User: The target is a cytoplasmic protein from Bacteroidota, possibly just one domain of it: MAYLEHAHKASSSHRAEMEDSTSCGCFYCLATFTPIEIVEWIDEPNGGETAICPKCGIDSVLSSKYPIADPIFLREMNAYWF

The starting antibody Fv is: VH: QVQLQESGPGLVKPSETLSLTCTVSGFKVRSKLVHWVRQAPGKGLEWLGVIKGNGKQEYNTPFTSRLTISVDTSKNQFSLKLSSVTAADTAVYYCARIAKEDGWHWGQGTLVTVSS VL: EIVLTQSPDFQSVTPKEKVTITCRASQSDEGAFHWYQQKPDQSPKLLIKHVSTFMSGIPSRFSGSGSGTDFTLTINSLEAEDAATYYCQQEDGFRWTFGQGTKLEIK

Here is the predicted structure of the unmutated complex.
């Protein structure tokens, strides 16, 4: 639970983290992709930018600092938040 | 607190276009999923379609030629238009929103009656 | 296209008895599976998401189980307030499919 909540906080205001990453994962549609595929960003009211998933358009993207290659992890994030 | 409220004309004549809005309060609409579902009196739930965070739609197959779902982010509104209606389109219409911040929310529904 | 078939369509039940509602998908898929409760003149209420995860405030007498094509909602000591229509739902990507519904009445 705490880990899934920690990861959720990392899903926003995270542009630098995304751009430093080798891969990204979406915990809504469960797709993985590279950071260069991210073409839309949301400006957050508190500062920073949040990636929009290039496959599904939902703002639920994580960097490879999280175990996005593990399909169980992305499914657990999906079930917890969605 | 997030709330969704469907609104529309209540009565629509056959062959005309049914138009509904779903207004979201307490939250911005971008990057969220909104589904539309209807329920004819005494019948089950019927999925109509969805608009995704990227503005793209998917429609249930029977409705692809008559249904348009759209979003106006400046008004925090989602819209549904169903053309060429008949009595079979009489139903309570619901919007439902899914977001990573607060999960699933359904509106309270609005009845649309198709009658002369 | 996935079709969800619920059983039974209708059941009249004595309070405190166990009720089992089944939902069968016409084909197996990796889609998420959910259960709703709907009382007269109300919008559907999500009870259980992802087969067995309770929504906040749902009584512990409700449980969900299943996998593949066969899913079950169980009410382990029915109360009068549980009289409602219950729907199963599958998400397949962004597409939703609902079962036809199961109406429970209390004797």
């Amino acid at each position: 639970m705490a880990y899934l909540e920690h990861a959720h906080k990392a899903s926003s205001s995270h542009r630098a983290e995304m751009e430093d990453s080798t891969s990204c994962g979406c915990f809504y549609c469960l797709a993985t992709f590279t950071p260069i595929e991210i073409v839309e960003w949301i400006d957050e009211p508190n500062g920073g930018e949040t990636a929009i998933c290039p496959k599904c358009g939902i703002d639920s993207v994580l960097s490879s600092k999280y175990p996005i290659a593990d399909p169980i992890f992305l499914r657990e994030m999906n079930a917890y938040w969605f | 607190q997030v709330q969704l409220q469907e609104s529309g004309p209540g009565l629509v004549k056959p062959s005309e276009t049914l138009s509904l809005t779903c207004t979201v309060s307490g939250f911005k609409v971008r990057s969220k999923l909104v589904h539309w579902v209807r329920q004819a009196p005494g019948k089950g739930l019927e999925w109509l379609g969805v608009i995704k965070g990227n503005g793209k739609q998917e429609y249930n197959t029977p409705f692809t030629s008559r249904l348009t779902i759209s979003v106006d982010t400046s008004k925090n509104q989602f819209s549904l238009k169903l053309s060429s209606v008949t009595a079979a389109d009489t139903a309570v219409y619901y919007c439902a929103r899914i977001a990573k911040e607060d999960g699933w929310h359904w509106g309270q529904g609005t009845l649309v009656t198709v009658s002369s | 296209e996935i079709v969800l078939t619920q059983s039974p369509d209708f059941q009249s039940v004595t309070p405190k008895e166990k009720v089992t509602i089944t939902c069968r998908a016409s084909q197996s898929d990796e889609g998420a599976f959910h259960w709703y409760q709907q009382k007269p003149d109300q919008s559907p209420k999500l009870l259980i998401k992802h087969v067995s995860t309770f929504m906040s405030g749902i009584p512990s007498r409700f449980s969900g189980s299943g996998s593949g094509t066969d899913f079950t909602l169980t009410i382990n000591s029915l109360e009068a307030e549980d009289a409602a229509t219950y729907y199963c739902q599958q998400e397949d990507g962004f597409r939703w499919t609902f079962g036809q519904g199961t109406k429970l009445e209390i004797k």

Nothing here is measured in a lab, so every structure and outcome is a computed prediction.

Numbering each chain sequentially, would heavy-chain G53Y be a step backward for this binder?

Reply: No, the prediction is more like standing still. This CDR-H2 glycine only grazes target C56, G57 and I58, whereas tyrosine lies against target I42, I52 and D59 and hydrogen-bonds to D59. Heavy-chain R30 also replaces heavy-chain K32 in a salt bridge to D59. There is room for a ring here, but no evident reward.

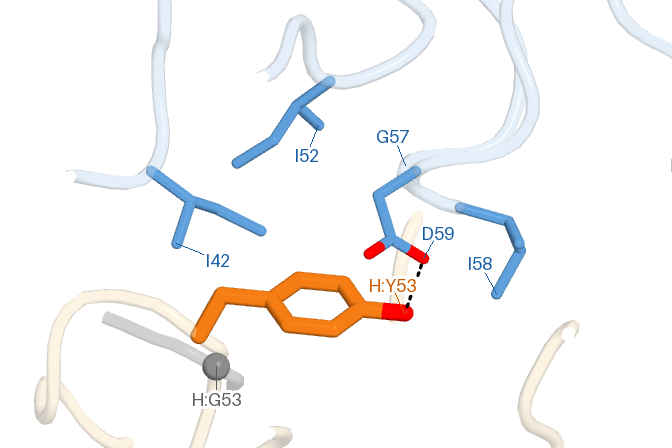
Heavy-chain G53Y, with the old residue in gray, the new one in orange, and target I42, I52, G57, I58 and D59 in blue. Dashes in these pictures mark polar contacts in a single prediction; a bond that most other predictions lack is treated as absent in the text.

User: Say we engineer heavy-chain K100L into the binder. Gain, loss, or no real change in binding?

Reply: A predicted loss. This CDR-H3 lysine rests against target H8, F27, D59 and F82 and hydrogen-bonds with H8, S11, S12 and D59. Leucine keeps much of the packing and adds target W81, but makes none of those bonds, and the binder shifts. The new contacts may not repay the lost polar network.

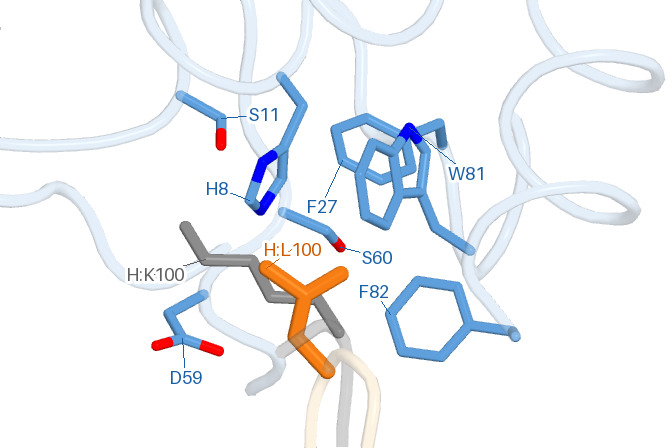
Heavy-chain K100L among target H8, S11, F27, D59, W81 and F82.

User: With heavy-chain L33R, is binding tightened or loosened?

Reply: Seemingly neither, as modelled. The CDR-H1 leucine sits against target Y28 and I58. Arginine keeps I58 and trades Y28 for a hydrogen bond to the target C56 backbone, while heavy-chain K32 loses its salt bridge. These changes may roughly cancel.

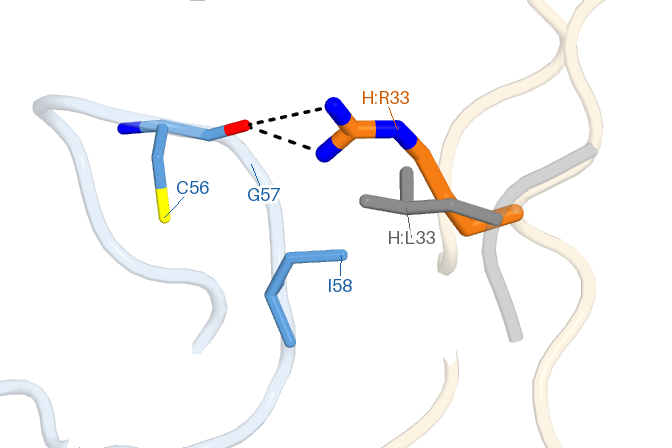
Heavy-chain L33R beside target C56, G57 and I58.

User: What does heavy-chain K32Y do to affinity?

Reply: It leaves predicted affinity about where it is. The CDR-H1 lysine forms a salt bridge with target D59, and tyrosine finds no lasting contact to replace it, which suggests that this bridge is dispensable.

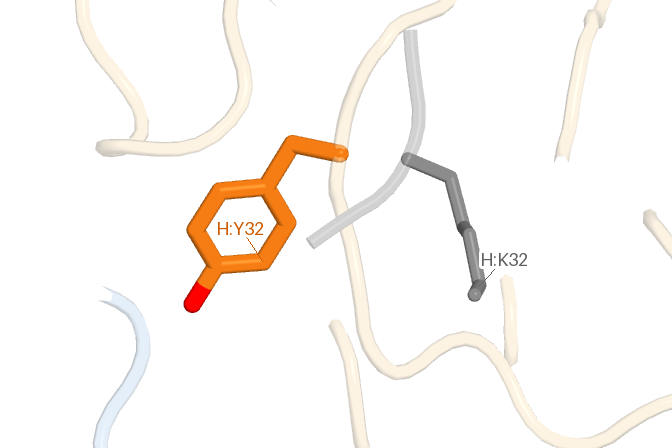
Heavy-chain K32Y, with no target residue near enough to draw.

User: Hypothetically, would heavy-chain K28R with light-chain G93D make binding worse or better?

Reply: Neither, by prediction. In CDR-H1, lysine's salt bridge to target E44 gives way to an arginine that just brushes target D43. In CDR-L3, aspartate loses glycine's faint touch on target Y28. The binder repositions, with heavy-chain R30 taking over target D59 from heavy-chain K32, and heavy-chain S31 meeting target I58, perhaps in compensation.

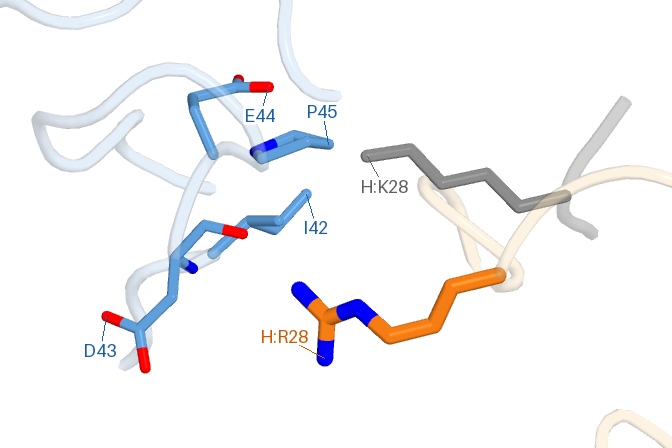
Heavy-chain K28R near target I42, D43, E44 and P45.

User: Given heavy-chain K100V, would the binder hold the target more firmly?

Reply: No, it is expected to hold about as firmly as before. Valine loses lysine's hydrogen bonds and nestles against target H8, W81 and F82. In the shifted pose, heavy-chain K32 leaves target D59 for E40 and G57. The leucine mutant does much the same, so the contacts do not explain why valine fares better.

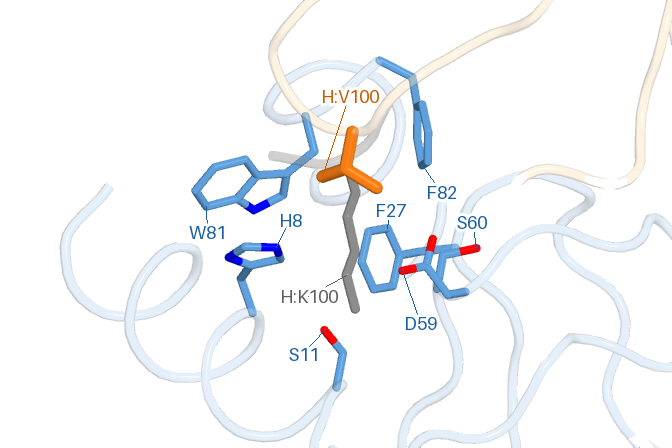
Heavy-chain K100V among target H8, S11, F27, D59, W81 and F82.

User: Would heavy-chain K100A with heavy-chain G103P be a step backward?

Reply: Yes, predicted binding worsens greatly. This mutant cannot be placed reliably on the target, so its contacts are unknown. Alanine is too short to reproduce lysine's network, and proline could distort CDR-H3 where glycine skims target W81. Either edit, or both, could be responsible.

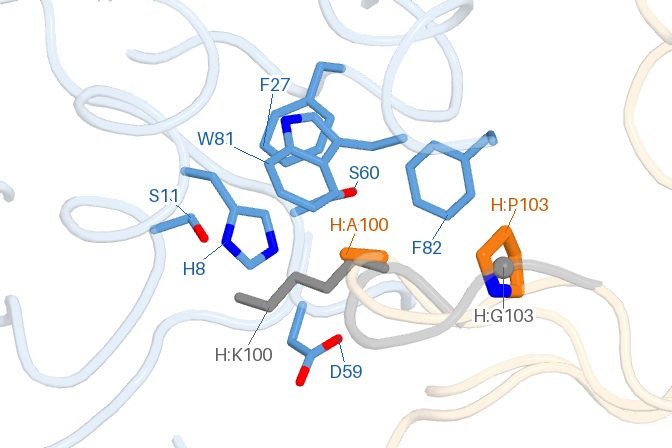
Heavy-chain K100A and G103P, shown with target H8, S11, F27, D59, W81 and F82.

User: Say we introduce heavy-chain S31D. Gain, loss, or no real change?

Reply: No real change is predicted. The CDR-H1 serine leans on target D59, whereas aspartate only brushes target I42 and D59. The heavy-chain K32 salt bridge disappears again, at no apparent cost.

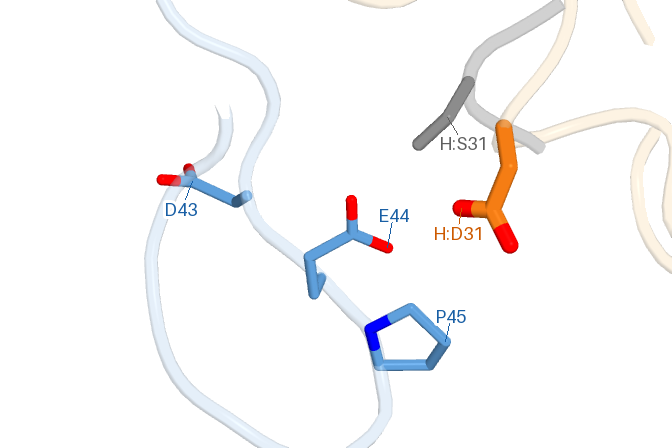
Heavy-chain S31D, shown with target D43, E44 and P45.

User: With heavy-chain K100D, is binding tightened or loosened?

Reply: Loosened, by the look of the prediction. Aspartate hydrogen-bonds to target H8 and contacts W81 and F82, but loses lysine's links to S11, S12, F27 and D59. The binder shifts, and heavy-chain R30 replaces heavy-chain K32 at target D59. A short, negative side chain plausibly suits a site bordered by that aspartate poorly.

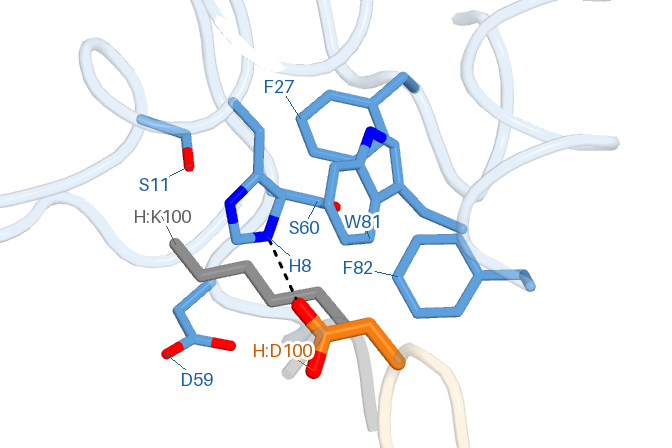
Heavy-chain K100D among target H8, S11, F27, D59, W81 and F82.

User: What does heavy-chain G53S do to affinity?

Reply: It leaves computed affinity essentially alone. Serine comes within reach of target I42, I52, G57, I58 and D59, but its contacts are as faint as glycine's, and heavy-chain K32 loses its bridge. Together with the tyrosine mutant, this suggests a tolerant position.

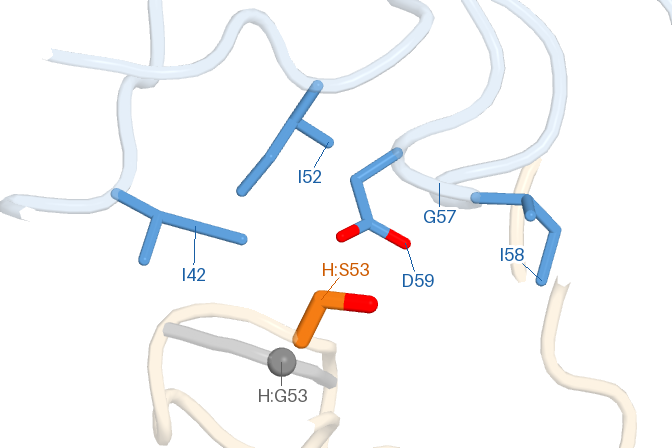
Heavy-chain G53S near target I42, I52, G57, I58 and D59.

User: Would heavy-chain A99V make this a worse binder or a better one?

Reply: Neither, as modelled. The CDR-H3 alanine grazes target W81 and F82, and valine grazes only F82. The pose adjusts, with heavy-chain K32 leaving target D59 for E40 and G57, and heavy-chain G53 making a backbone hydrogen bond with target C56. The starting Fv remains the best design so far.

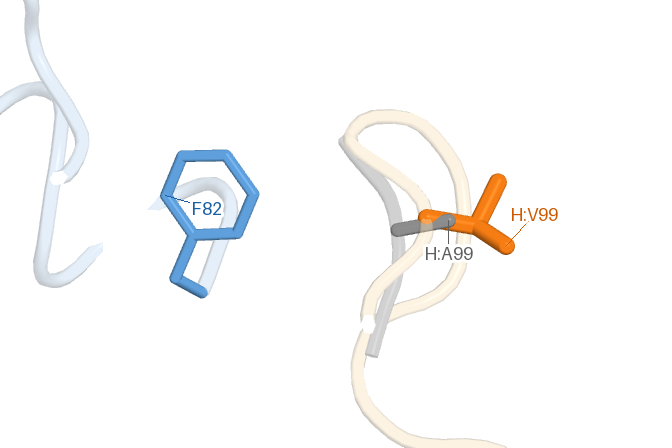
Heavy-chain A99V beside target F82.

User: Given heavy-chain G55R, would the binder hold on more firmly?

Reply: Yes, more firmly, according to the prediction. The CDR-H2 glycine has no lasting target contact, while arginine just reaches target E40. The binder resettles, so that heavy-chain R30 pairs with target D59, and heavy-chain K32 leaves D59 to lie against target G57 with a backbone hydrogen bond. The direct contact is light, so the gain may come from attraction to an acidic patch or from the new pose. This mutant becomes the best design so far, and G55R is carried forward.

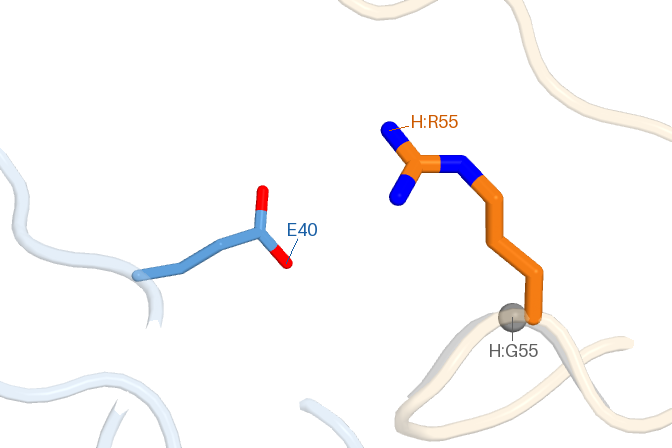
Heavy-chain G55R near target E40.

User: Would adding heavy-chain N54Y be a step backward?

Reply: No, predicted binding stands still. The CDR-H2 asparagine skims target P54. Tyrosine covers target V39, E40 and P54 and hydrogen-bonds to the V39 backbone. The contacts do not explain why this brings no benefit, and the edit is not kept.

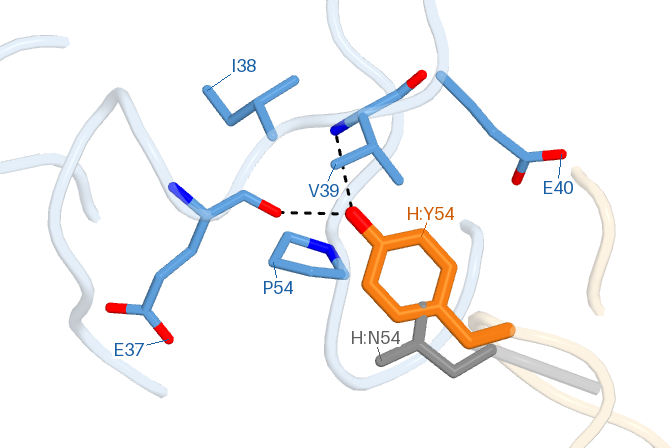
Heavy-chain N54Y beside target V39, E40 and P54.

User: Say we put in heavy-chain N54E instead. Gain, loss, or no real change?

Reply: A computed loss. Glutamate gives up even the light touch on target P54, and the binder moves. Heavy-chain R30 loses target I42 and D59, and heavy-chain K32 loses its bond to target G57, although contacts form elsewhere with target F27, N78 and F82. Repulsion from target E40 is a possible cause, which would fit neutral tyrosine being tolerated.

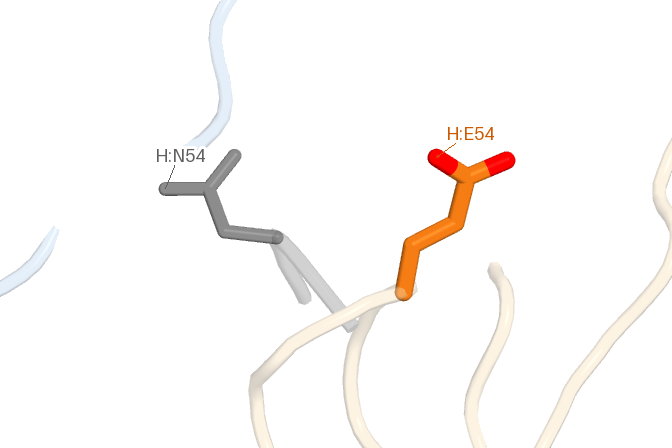
Heavy-chain N54E, with no target residue close enough to show.

User: With heavy-chain L33F, is binding tightened or loosened?

Reply: Loosened, going by the prediction. In the best design so far, leucine fits against target Y28, C56 and I58. Phenylalanine keeps Y28 and I58 but loses C56, and heavy-chain K32 no longer rests on target G57. A rigid ring may fit here less well than leucine or the flexible arginine, both of which can reach C56.

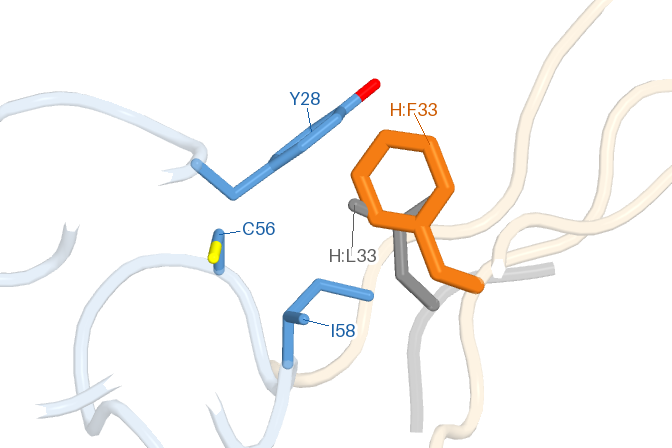
Heavy-chain L33F beside target Y28, C56 and I58.

User: What does heavy-chain S31P do to affinity?

Reply: It raises predicted affinity. Serine now only brushes target G57 and I58, and proline has no persistent contact, so the effect looks indirect. As the pose changes, heavy-chain K100 meets target S60, and light-chain K49 hydrogen-bonds to the target F82 backbone. Heavy-chain R30 and K32 release target I42 and G57, respectively. Proline restricts the backbone and may hold CDR-H1 in a useful shape. S31P joins G55R in the best design so far.

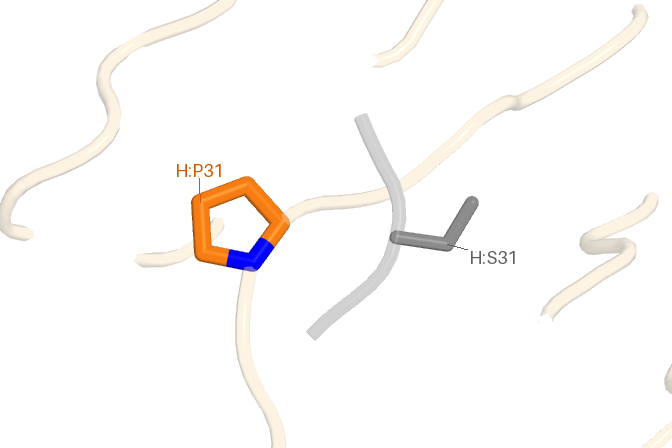
Heavy-chain S31P, with no target residue within drawing range.

User: Hypothetically, would heavy-chain R30Y make binding worse or better?

Reply: Worse, as modelled. This CDR-H1 arginine now forms a salt bridge with target E44. Tyrosine lies against target P45 instead, and heavy-chain L33 picks up target G57. That packing apparently cannot replace a charge pair on this acidic stretch, so arginine stays.

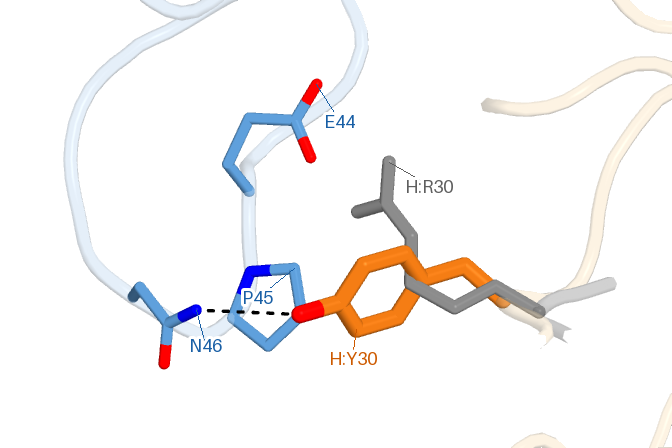
Heavy-chain R30Y near target E44, P45 and N46.

User: Given heavy-chain K32G and light-chain T53I, would the binder hold on more firmly?

Reply: Yes, a firmer hold is predicted. In the best design so far, heavy-chain K32 is back against target D59 in a salt bridge, and glycine gives that up, merely grazing target I58. In CDR-L2, threonine has no stable contact, whereas isoleucine settles on target A79, a natural hydrophobic pairing.

Elsewhere, heavy-chain R30 regains target I42, light-chain H50 meets target N78, and heavy-chain W104 replaces light-chain K49 in bonding to the target F82 backbone. Neither edit appears alone, so the credit cannot be divided. Both are kept.

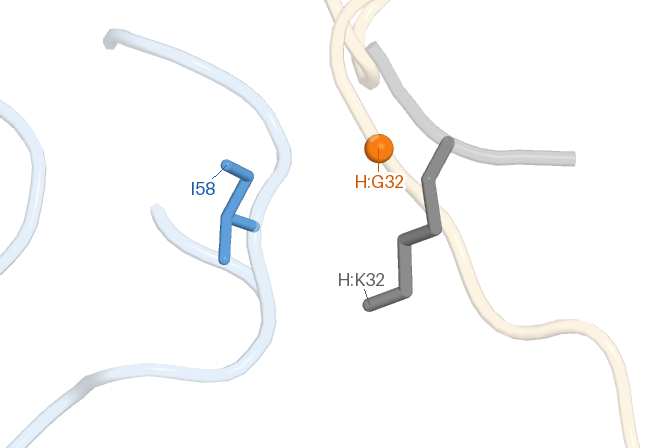
Heavy-chain K32G beside target I58.

User: Which design is best overall?

Reply: The mutant with heavy-chain S31P, K32G and G55R and light-chain T53I. It is predicted to bind far better than the starting Fv, with a confidently modelled interface.

Its sequence is: VH: QVQLQESGPGLVKPSETLSLTCTVSGFKVRPGLVHWVRQAPGKGLEWLGVIKGNRKQEYNTPFTSRLTISVDTSKNQFSLKLSSVTAADTAVYYCARIAKEDGWHWGQGTLVTVSS VL: EIVLTQSPDFQSVTPKEKVTITCRASQSDEGAFHWYQQKPDQSPKLLIKHVSIFMSGIPSRFSGSGSGTDFTLTINSLEAEDAATYYCQQEDGFRWTFGQGTKLEIK

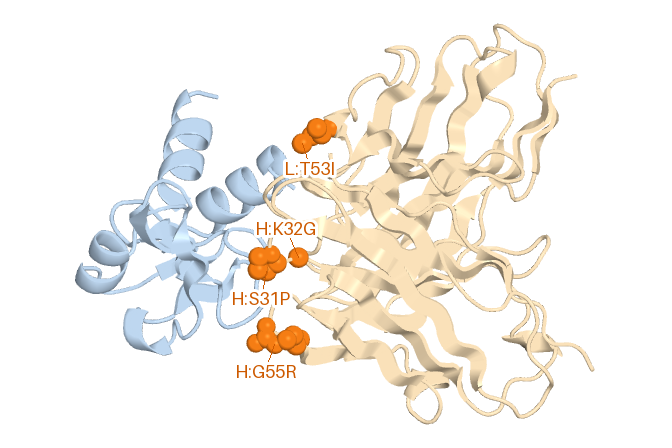
The whole final complex, with the target in pale blue, the binder in pale orange, and side chains that differ from the start as orange spheres.

User: What does this target want from a binder?

Reply: The predictions favor well-placed positive charges facing its acidic residues. Heavy-chain R30 pairs with target E44 and D59, heavy-chain R55 with target E40, and heavy-chain K100 with target D59. That lysine also hydrogen-bonds to target S11 and lies among H8, F27 and F82. Of its replacements, only valine holds level. Not every charge matters, since heavy-chain K32 appears expendable.

They also favor hydrophobic and aromatic side chains around target Y28, I58 and F82, supplied by heavy-chain L33 and I98 and light-chain F94. Light-chain K49, H50 and I53 cover the target helix at A79. Hydrogen bonds complete the fit, from heavy-chain G53 and N54 to the target backbone at P54 through C56, from heavy-chain W104 to the target F82 backbone, and from light-chain E91 to target Y28. Proline is favored at heavy-chain position 31, possibly for loop shape.

On the heavy chain, the predictions argue against an acid at 54 or 100, leucine at 100, tyrosine at 30, phenylalanine at 33, and especially K100A combined with G103P. Tyrosine at heavy-chain 53 or 54 adds contact without a predicted gain, so simply touching more of this target is not enough.